A phenylalanine lies on a sheet of strands in an adhesin domain-containing protein from Polaribacter, with a second phenylalanine nearby and glutamates on the neighboring loops. This patch is the target for a 68-residue minibinder, which meets it with two helices. Every structure and outcome here is computed rather than measured, with each edit judged by how its predicted interface scores.

The target sequence: MRAIFLLLLSFISSVTVCQKKVLKKITSTATAVAISTEGLDSFTLENSDSKFLEIFLYAENPNKQHIIVDEKNKELEIKFKIPDLKTPEVVFRKYITERLKRASATIKIPKNRNVAIFGEYVNIHSKSFKGNLSVFLENGIVKLDTIQKDLELKIYAGKVFGKIKNATINVASKNGKIKIDSAFYQKEYQELNSKNFKKLTITSNKGNIYLTHL

The starting binder, which is the first working design: SSSSRQAVRWLARRFDRAVSRSSSGGDGRDRRRELVRLGWLVRFFLGDDDDVAEAAAQLLAAIEAAIR

Folding the sequences together gives this model.
């Protein structure tokens, strides 16, 4: 009895440890960083306390060659070449195969860089990034935490969460909810800050936008 | 802005992939849905700076032609 349970636990642990990590570390003075999230289920943007950009890719069999970095005209482009999985022949295997294709990345970026993130179907977490941020997303959940600098966010559908301090705010969602603190707004919300040093612009078709003042 | 120019280029690459993938006559319904979604995303940039708005308008016209 115990040996059978220990074998099952060991077998389950082996399956759950199939996610691995690779790191690509870059020194760049590029003022603009463009990040394509194609192939990722989730993406995290963090502040770097160093001069380095650090790119962490998490996948079943990650390789540094899966992290594509190109720099041109003071623009750094980062994308991920994640092997496609073929559609399963049965509905159950199709779902499992798509989950097993799951990959995620974290990029640590020094402050005061202009970062743009592009996504189709991905969840994005920006951990209070200390630079200007642009996000162009078809569908997913965007968590910004505290919005530190200028934000330009265009999202077709999904959800946006953020915490605001000292900003001029323009939010539009044609068919989604806009909630600012405890109040709901139809189609748009505008707030002028006369001491305005940052501008937050969020535009959506079906996205639900949840912002909280600090 | 430079991020808006990058976004329009990114959308253009998505358009090229969608057209290339379905040129051999796969599921036309999936192709059309993807092109319609791309058209909605490109419309985010029609109100941008003149150069970005012009690029977005050209891309939108190409998408609409491919849908027809």
């Amino acid at each position: 009895m115990r040996a059978i349970f220990l074998l099952l636990l060991s077998f389950i642990s082996s399956v759950t440890v199939c996610q691995k990590k690779v790191l690509k570390k870059i020194t760049s003075t590029a003022t603009a960083v463009a990040i394509s999230t194609e192939g990722l289920d989730s993406f995290t943007l963090e502040n770097s306390d160093s001069k380095f950009l650090e790119i962490f890719l998490y996948a079943e069999n990650p390789n540094k060659q899966h992290i594509i970095v190109d720099e041109k005209n003071k623009e750094l482009e980062i994308k991920f070449k994640i092997p496609d999985l073929k559609t399963p022949e049965v509905v159950f295997r199709k779902y499992i195969t798509e989950r097993l294709k799951r990959a995620s990345a974290t990029i640590k970026i020094p402050k005061n860089r202009n970062v743009a993130i592009f996504g189709e179907y991905v969840n994005i977490h920006s951990k209070s990034f200390k630079g200007n941020l642009s996000v162009f997303l078809e569908n997913g959940i965007v968590k910004l935490d505290t919005i530190q600098k200028d934000l330009e966010l265009k999202i077709y559908a999904g959800k946006v969460f953020g915490k605001i301090k000292n900003a001029t705010i323009n939010v539009a969602s044609k068919n989604g909810k806009i909630k600012i603190d405890s109040a709901f707004y139809q189609k748009e919300y505008q707030e002028l800050n006369s001491k305005n040093f940052k501008k937050l612009t969020i535009t959506s078709n079906k996205g639900n936008i949840y912002l909280t003042h600090l | 802005s430079s991020s808006s120019r990058q976004a329009v280029r990114w959308l253009a690459r998505r358009f090229d992939r969608a057209v290339s993938r379905s040129s051999s006559g796969g599921d036309g319904r999936d192709r059309r849905r993807e092109l319609v979604r791309l058209g909605w995303l490109v419309r985010f940039f029609l109100g941008d700076d003149d150069d970005v708005a012009e690029a977005a308008a050209q891309l939108l016209a190409a998408i609409e032609a491919a849908i027809r």

What happens with R9N in the binder's first helix and F45Q in its second? The variant scores about level with the working design, and neither edit is kept. Binder Arg9 only grazes the target's Glu75, so Asn9 has little to lose. Binder Phe45 rests against the target's Phe136 and Lys154, while Gln45 keeps the Phe136 contact and makes a backbone hydrogen bond with Lys154, which may offset the missing ring.

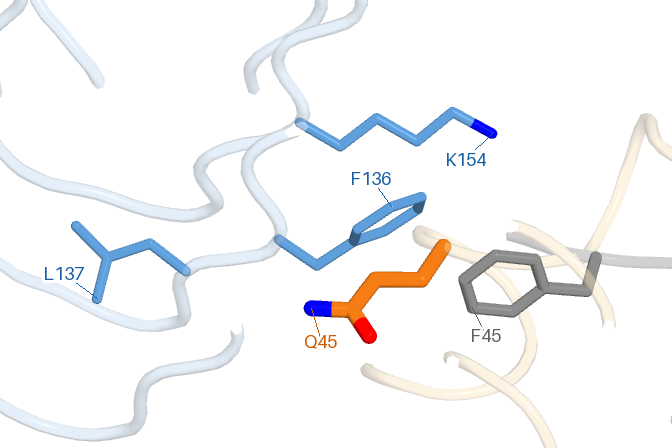
F45Q near target Phe136, Leu137 and Lys154, with the old binder laid onto the new pose, the old side chain gray, the new one orange and target residues blue. Throughout, dashed lines are the polar contacts of just the one model drawn; only those that persist from model to model count as bonds in the text.

How does W10Y, in the first helix, fare? It comes out far behind in the prediction and is dropped. Binder Trp10 spreads across the target's Phe118, Gly119 and Glu120, whereas tyrosine reaches only Phe118. In this design, the smaller ring seems to cover too little of the surface beside the glycine.

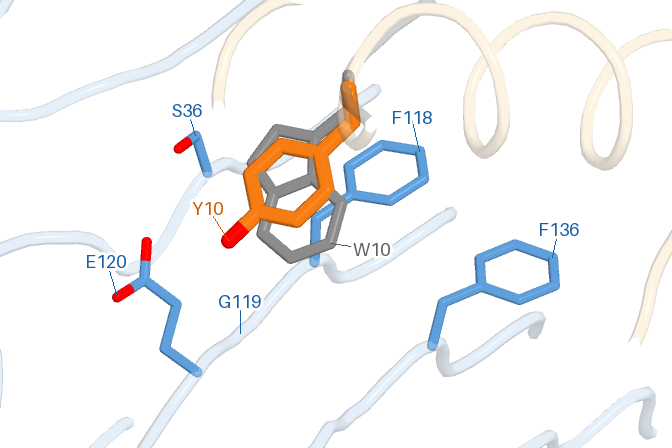
W10Y beside target Ser36, Phe118, Gly119, Glu120 and Phe136.

What about S1N, at the binder's tip? The prediction hardly moves, so Ser1 stays. Serine and asparagine both merely brush the target's Glu152. Binder Ser3 loses its contact with target Phe136, at no evident cost.

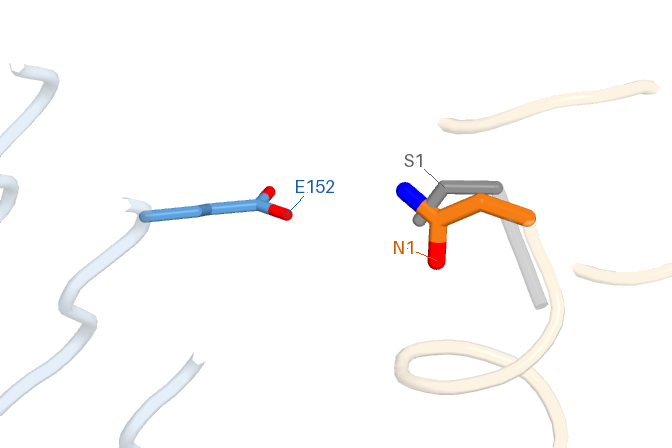
S1N next to target Glu152.

What does R14Y do in the first helix? It is expected to hurt badly and is set aside. Binder Arg14 lies against the target's Glu120 and forms salt bridges with it and Glu138. Tyrosine has no positive charge to offer these acidic loops, a plausible cause of the drop. The variant cannot be placed on the target with confidence, however, so its contacts are unknown.

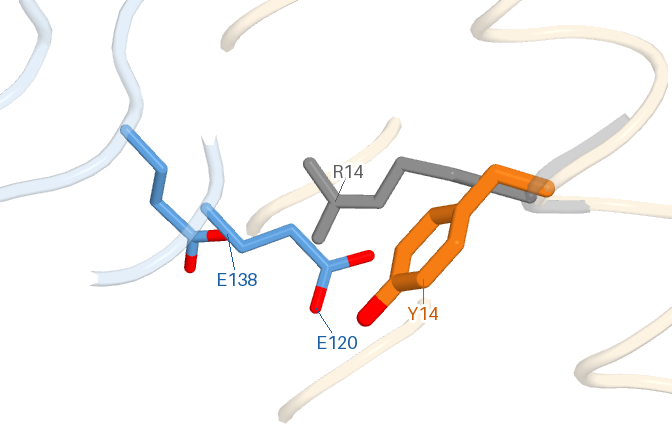
R14Y near target Glu120 and Glu138, with the variant laid onto the earlier design's pose.

Where does F45W, in the second helix, land? It scores far above the working design and takes its place. Binder Trp45 keeps the old ring's contact with target Phe136, extends to Leu137, and trades packing against Lys154 for a backbone hydrogen bond with it. The larger ring probably fills this part of the sheet more completely.

The first helix may share in the gain, as binder Gln6 now touches target Ala34 and binder Trp10 hydrogen-bonds to target Ser36. Less favorably, binder Arg13 ends up near the target's Lys79, another positive charge.

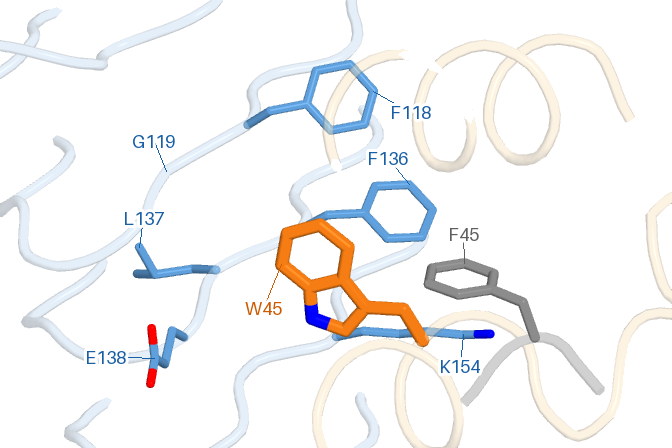
F45W among target Phe118, Phe136, Leu137 and Lys154, with the old binder laid onto the new pose.

With Trp45 in place, what do R9N and W10Y do together? They score about the same as the working design and are not carried forward. Asn9 gives up the salt bridge that binder Arg9 now makes with target Glu75. Tyr10 touches the target's Ser36 and Phe118 but loses Gly119, Glu120 and the hydrogen bond to Ser36, while binder Arg37 gains a hydrogen bond to target Tyr121.

The contrast with W10Y alone is sharp. Perhaps Trp45 anchors the binder well enough to tolerate a smaller ring at position 10, though the accompanying R9N leaves that uncertain.

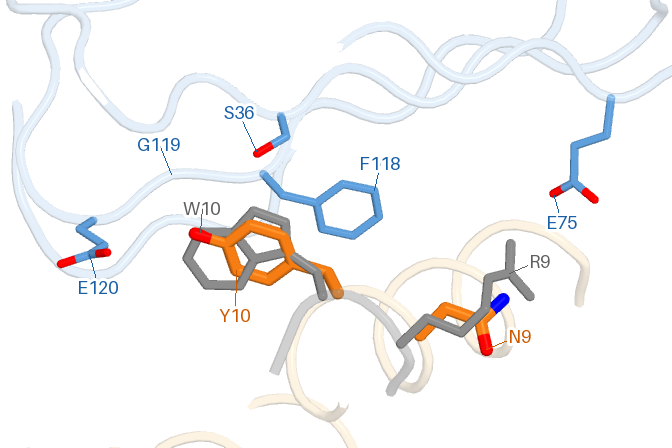
W10Y and R9N with target Ser36, Glu75, Phe118, Gly119 and Glu120.

What is the effect of R13S in the first helix? It is expected neither to help nor to hurt, and Arg13 remains. The arginine forms a salt bridge with target Glu77 but also sits near target Lys79. Serine makes no lasting contact, so the lost attraction and the relieved repulsion may cancel. Binder Arg14 meanwhile shifts a salt bridge from the target's Glu138 to Glu38.

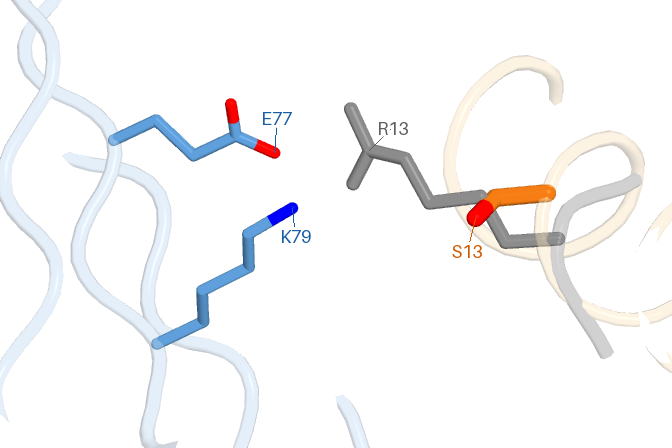
R13S near target Glu77 and Lys79.

How do S3I and S23A, both in the first helix, compare? The pair comes out roughly even in the prediction and is left behind. Binder Ile3 stays on target Phe136 and exchanges the serine's hydrogen bond to Glu152 for packing against Ser134, apparently a fair trade. Position 23 has no stable contact with the target in either form. Binder Trp45 also picks up target Phe118.

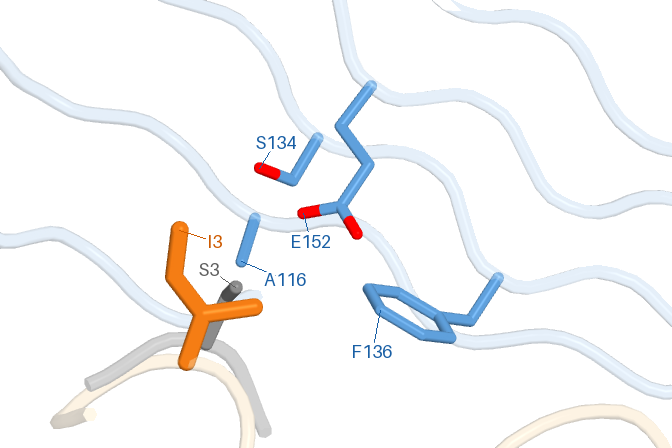
S3I beside target Ala116, Ser134, Phe136 and Glu152.

And R13H? This variant scores on a par with the working design, which keeps its arginine. Binder His13 leaves the target's Glu77 and Lys79 and hydrogen-bonds to Glu38 instead. Together with the serine result, this suggests that a positive charge offers little net benefit between an acid and a base.

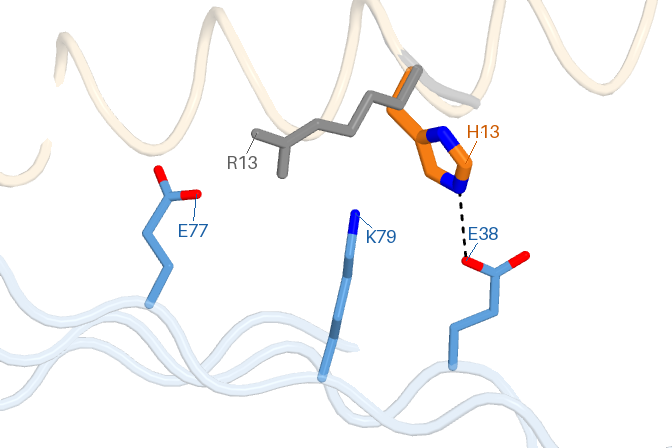
R13H with target Glu38, Glu77 and Lys79.

What comes of Q6M in the first helix? The prediction is essentially unchanged, and Gln6 stays. Both side chains lie against the target's Ala34, Glu75 and Phe118, but only glutamine hydrogen-bonds to Glu75. A flexible side chain of about this length seems sufficient, with or without the polar tip.

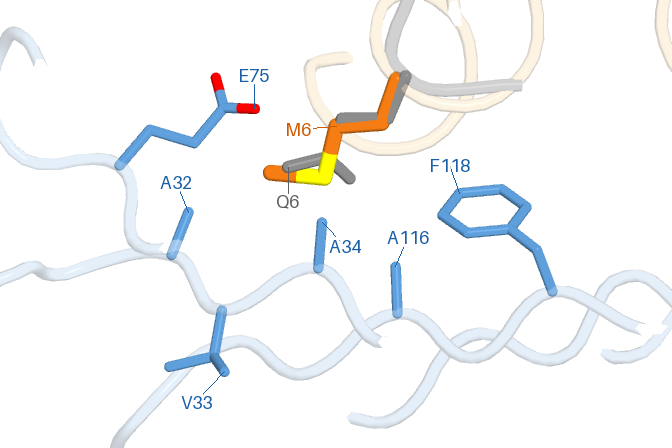
Q6M among target Ala32, Ala34, Glu75 and Phe118.

How does L41Y, in the second helix, turn out? It scores about even and is not adopted. Binder Leu41 touches target Glu138, while tyrosine reaches both Glu120 and Glu138 and hydrogen-bonds to them. Binder Trp10 and Arg14 also gain contacts with target Glu38. Against that, binder Arg14 and Arg37 lose their salt bridges to Glu138, and binder Phe44 slips off target Thr203. The tyrosine may simply be competing for an acid that the arginines already engage.

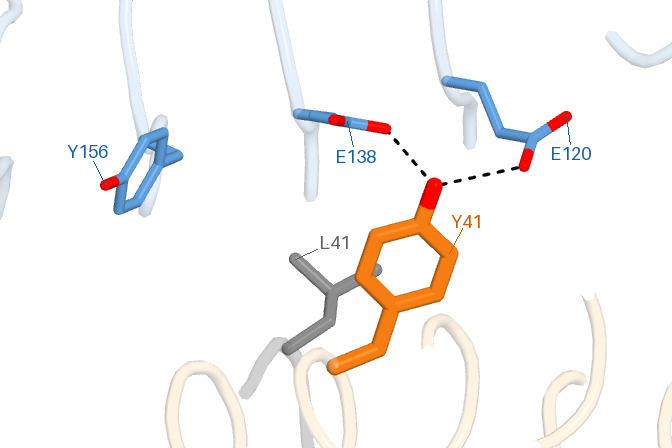
L41Y beside target Glu120, Glu138 and Tyr156.

What happens when S3A is paired with W45F? The variant scores below the working design and is discarded. Binder Ala3 keeps target Phe136 but cannot make the serine's hydrogen bond to Glu152. Binder Phe45 returns to packing against the target's Phe136 and Lys154, without Leu137 or the backbone hydrogen bond.

Binder Gln6 also lets go of target Ala34 and Glu75 as packing partners, and binder Trp10 loses its bond to target Ser36. New hydrogen bonds from binder Ser2 and Phe44 evidently fall short of compensating. Given the earlier F45W result, the smaller ring is the likelier cause, although S3A is not tested alone.

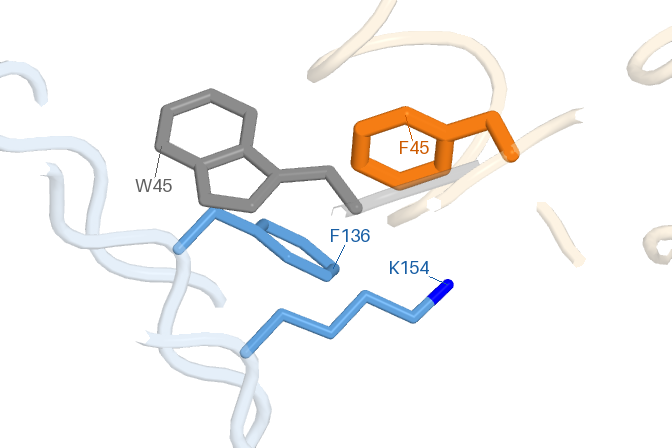
W45F near target Phe136 and Lys154, with the old binder laid onto the new pose.

What does L41N bring? No real change is expected, so Leu41 is retained. Asparagine preserves the leucine's contact with target Glu138 and adds a hydrogen bond to it. As with tyrosine, the extra bonding brings no clear gain, perhaps because these polar groups could bond to water just as well.

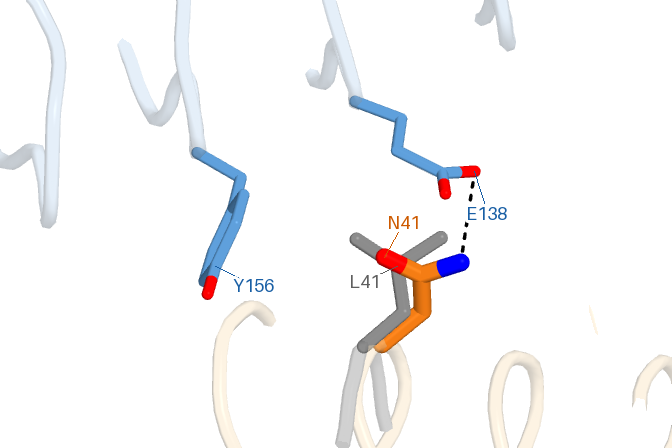
L41N next to target Glu138 and Tyr156.

How do the neighboring edits F44M and W45Q fare? Together they come out far behind in the prediction, and both are rejected. Binder Phe44 nestles among the target's Lys154, Ile155, Tyr156, Thr203 and Ser204. Methionine holds only Lys154 and Thr203, with a backbone hydrogen bond to the lysine, and binder Gln45 touches only target Phe136. The first helix adjusts too, with Trp10 moving its hydrogen bond from target Ser36 to Glu38.

Removing both rings probably strips the second helix of much of its packing, but the loss cannot be divided between the edits.

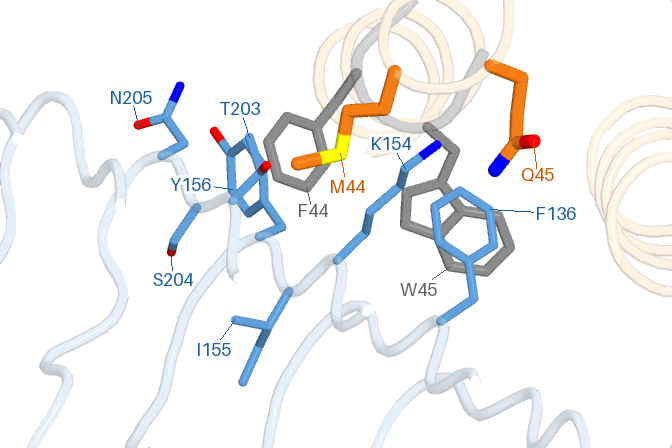
F44M and W45Q with target Phe136, Lys154, Ile155, Tyr156, Thr203 and Ser204.

What about S3P in the first helix with W40R in the second? This variant scores above the working design and replaces it. Binder Pro3 sits against the target's Ser134 and Phe136, giving up the hydrogen bond to Glu152. Proline is generally well tolerated in a helix's first turn. Binder Trp40 has no persistent contact in the outgoing design, whereas Arg40 lies along target Tyr156 and forms a salt bridge with Glu138. Binder Arg14, in turn, switches from Glu138 to target Glu38.

Since isoleucine makes the same contacts as proline without a gain, the arginine is a tempting explanation, but no variant separates the two edits.

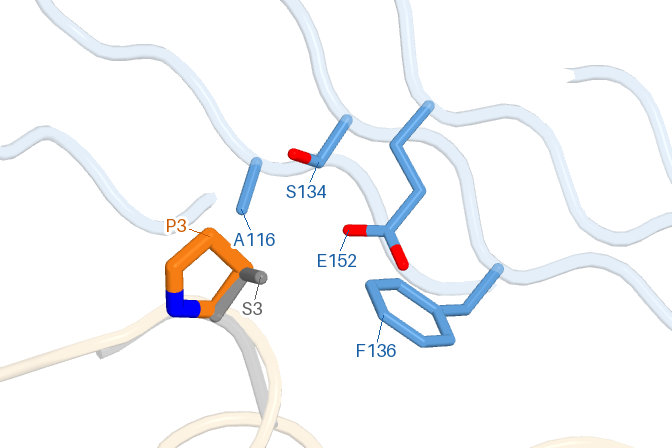
S3P beside target Ala116, Ser134, Phe136 and Glu152.

What follows from A7F in the first helix and L38H in the second? The combination is expected to hurt a great deal and is not kept. Binder Phe7 touches the same target residues as Ala7, namely Phe118 and Phe136. Binder Leu38 only skims target Glu120, and His38 has no settled partner. Binder Arg14, Leu41 and Phe44 actually gain packing, so the contacts do not explain the drop. A bulky ring may crowd a spot where alanine lets the helix lie close, though the histidine could also be responsible.

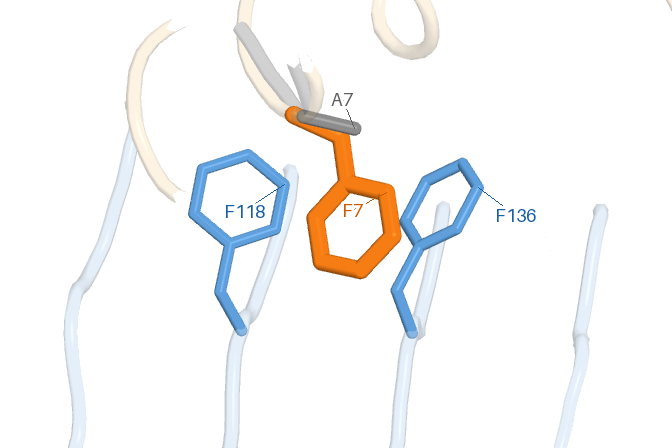
A7F against target Phe118 and Phe136.

The best design overall carries S3P, W40R and F45W. It scores far above the start, and its interface is predicted with confidence.

Its sequence: SSPSRQAVRWLARRFDRAVSRSSSGGDGRDRRRELVRLGRLVRFWLGDDDDVAEAAAQLLAAIEAAIR

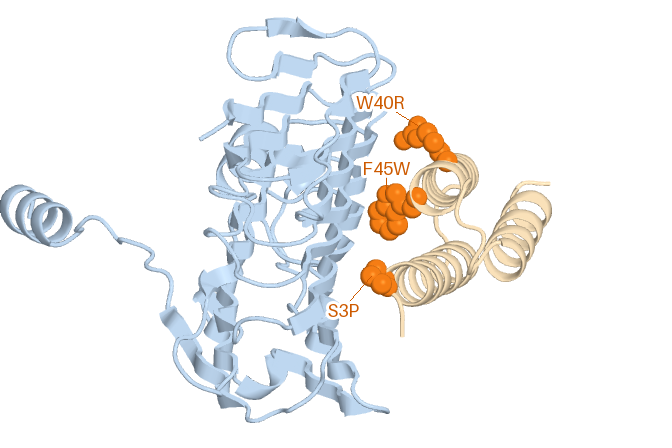
The whole final complex, with the target pale blue, the binder pale orange and the side chains that differ from the start as orange spheres.

On this target, the predictions favor broad aromatic side chains over the strands. The clearest case is binder Trp45, on the target's Phe136 and Leu137. Next to it, binder Phe44 covers the target patch around Lys154, Tyr156 and Thr203, while binder Trp10 spans target Phe118 through Glu120. Alanine remains the safer choice at binder position 7, facing the target's phenylalanines.

They also favor positive charge along the acidic loops, where binder Arg14, Arg17, Arg37 and Arg40 meet the target's Glu38, Glu120 and Glu138. The predicted gain with Arg40 comes in company with Pro3 at the start of the first helix. Binder positions 6, 13 and 41 accept the alternatives tried, and extra hydrogen bonds there bring no predicted advantage.

The changes to avoid, as modelled, are replacing binder Arg14 with tyrosine, removing the rings at 44 and 45 together, and combining a bulky residue at 7 with histidine at 38. Shrinking Trp10 is also a risk, with a predicted cost that appears to depend on the rest of the binder.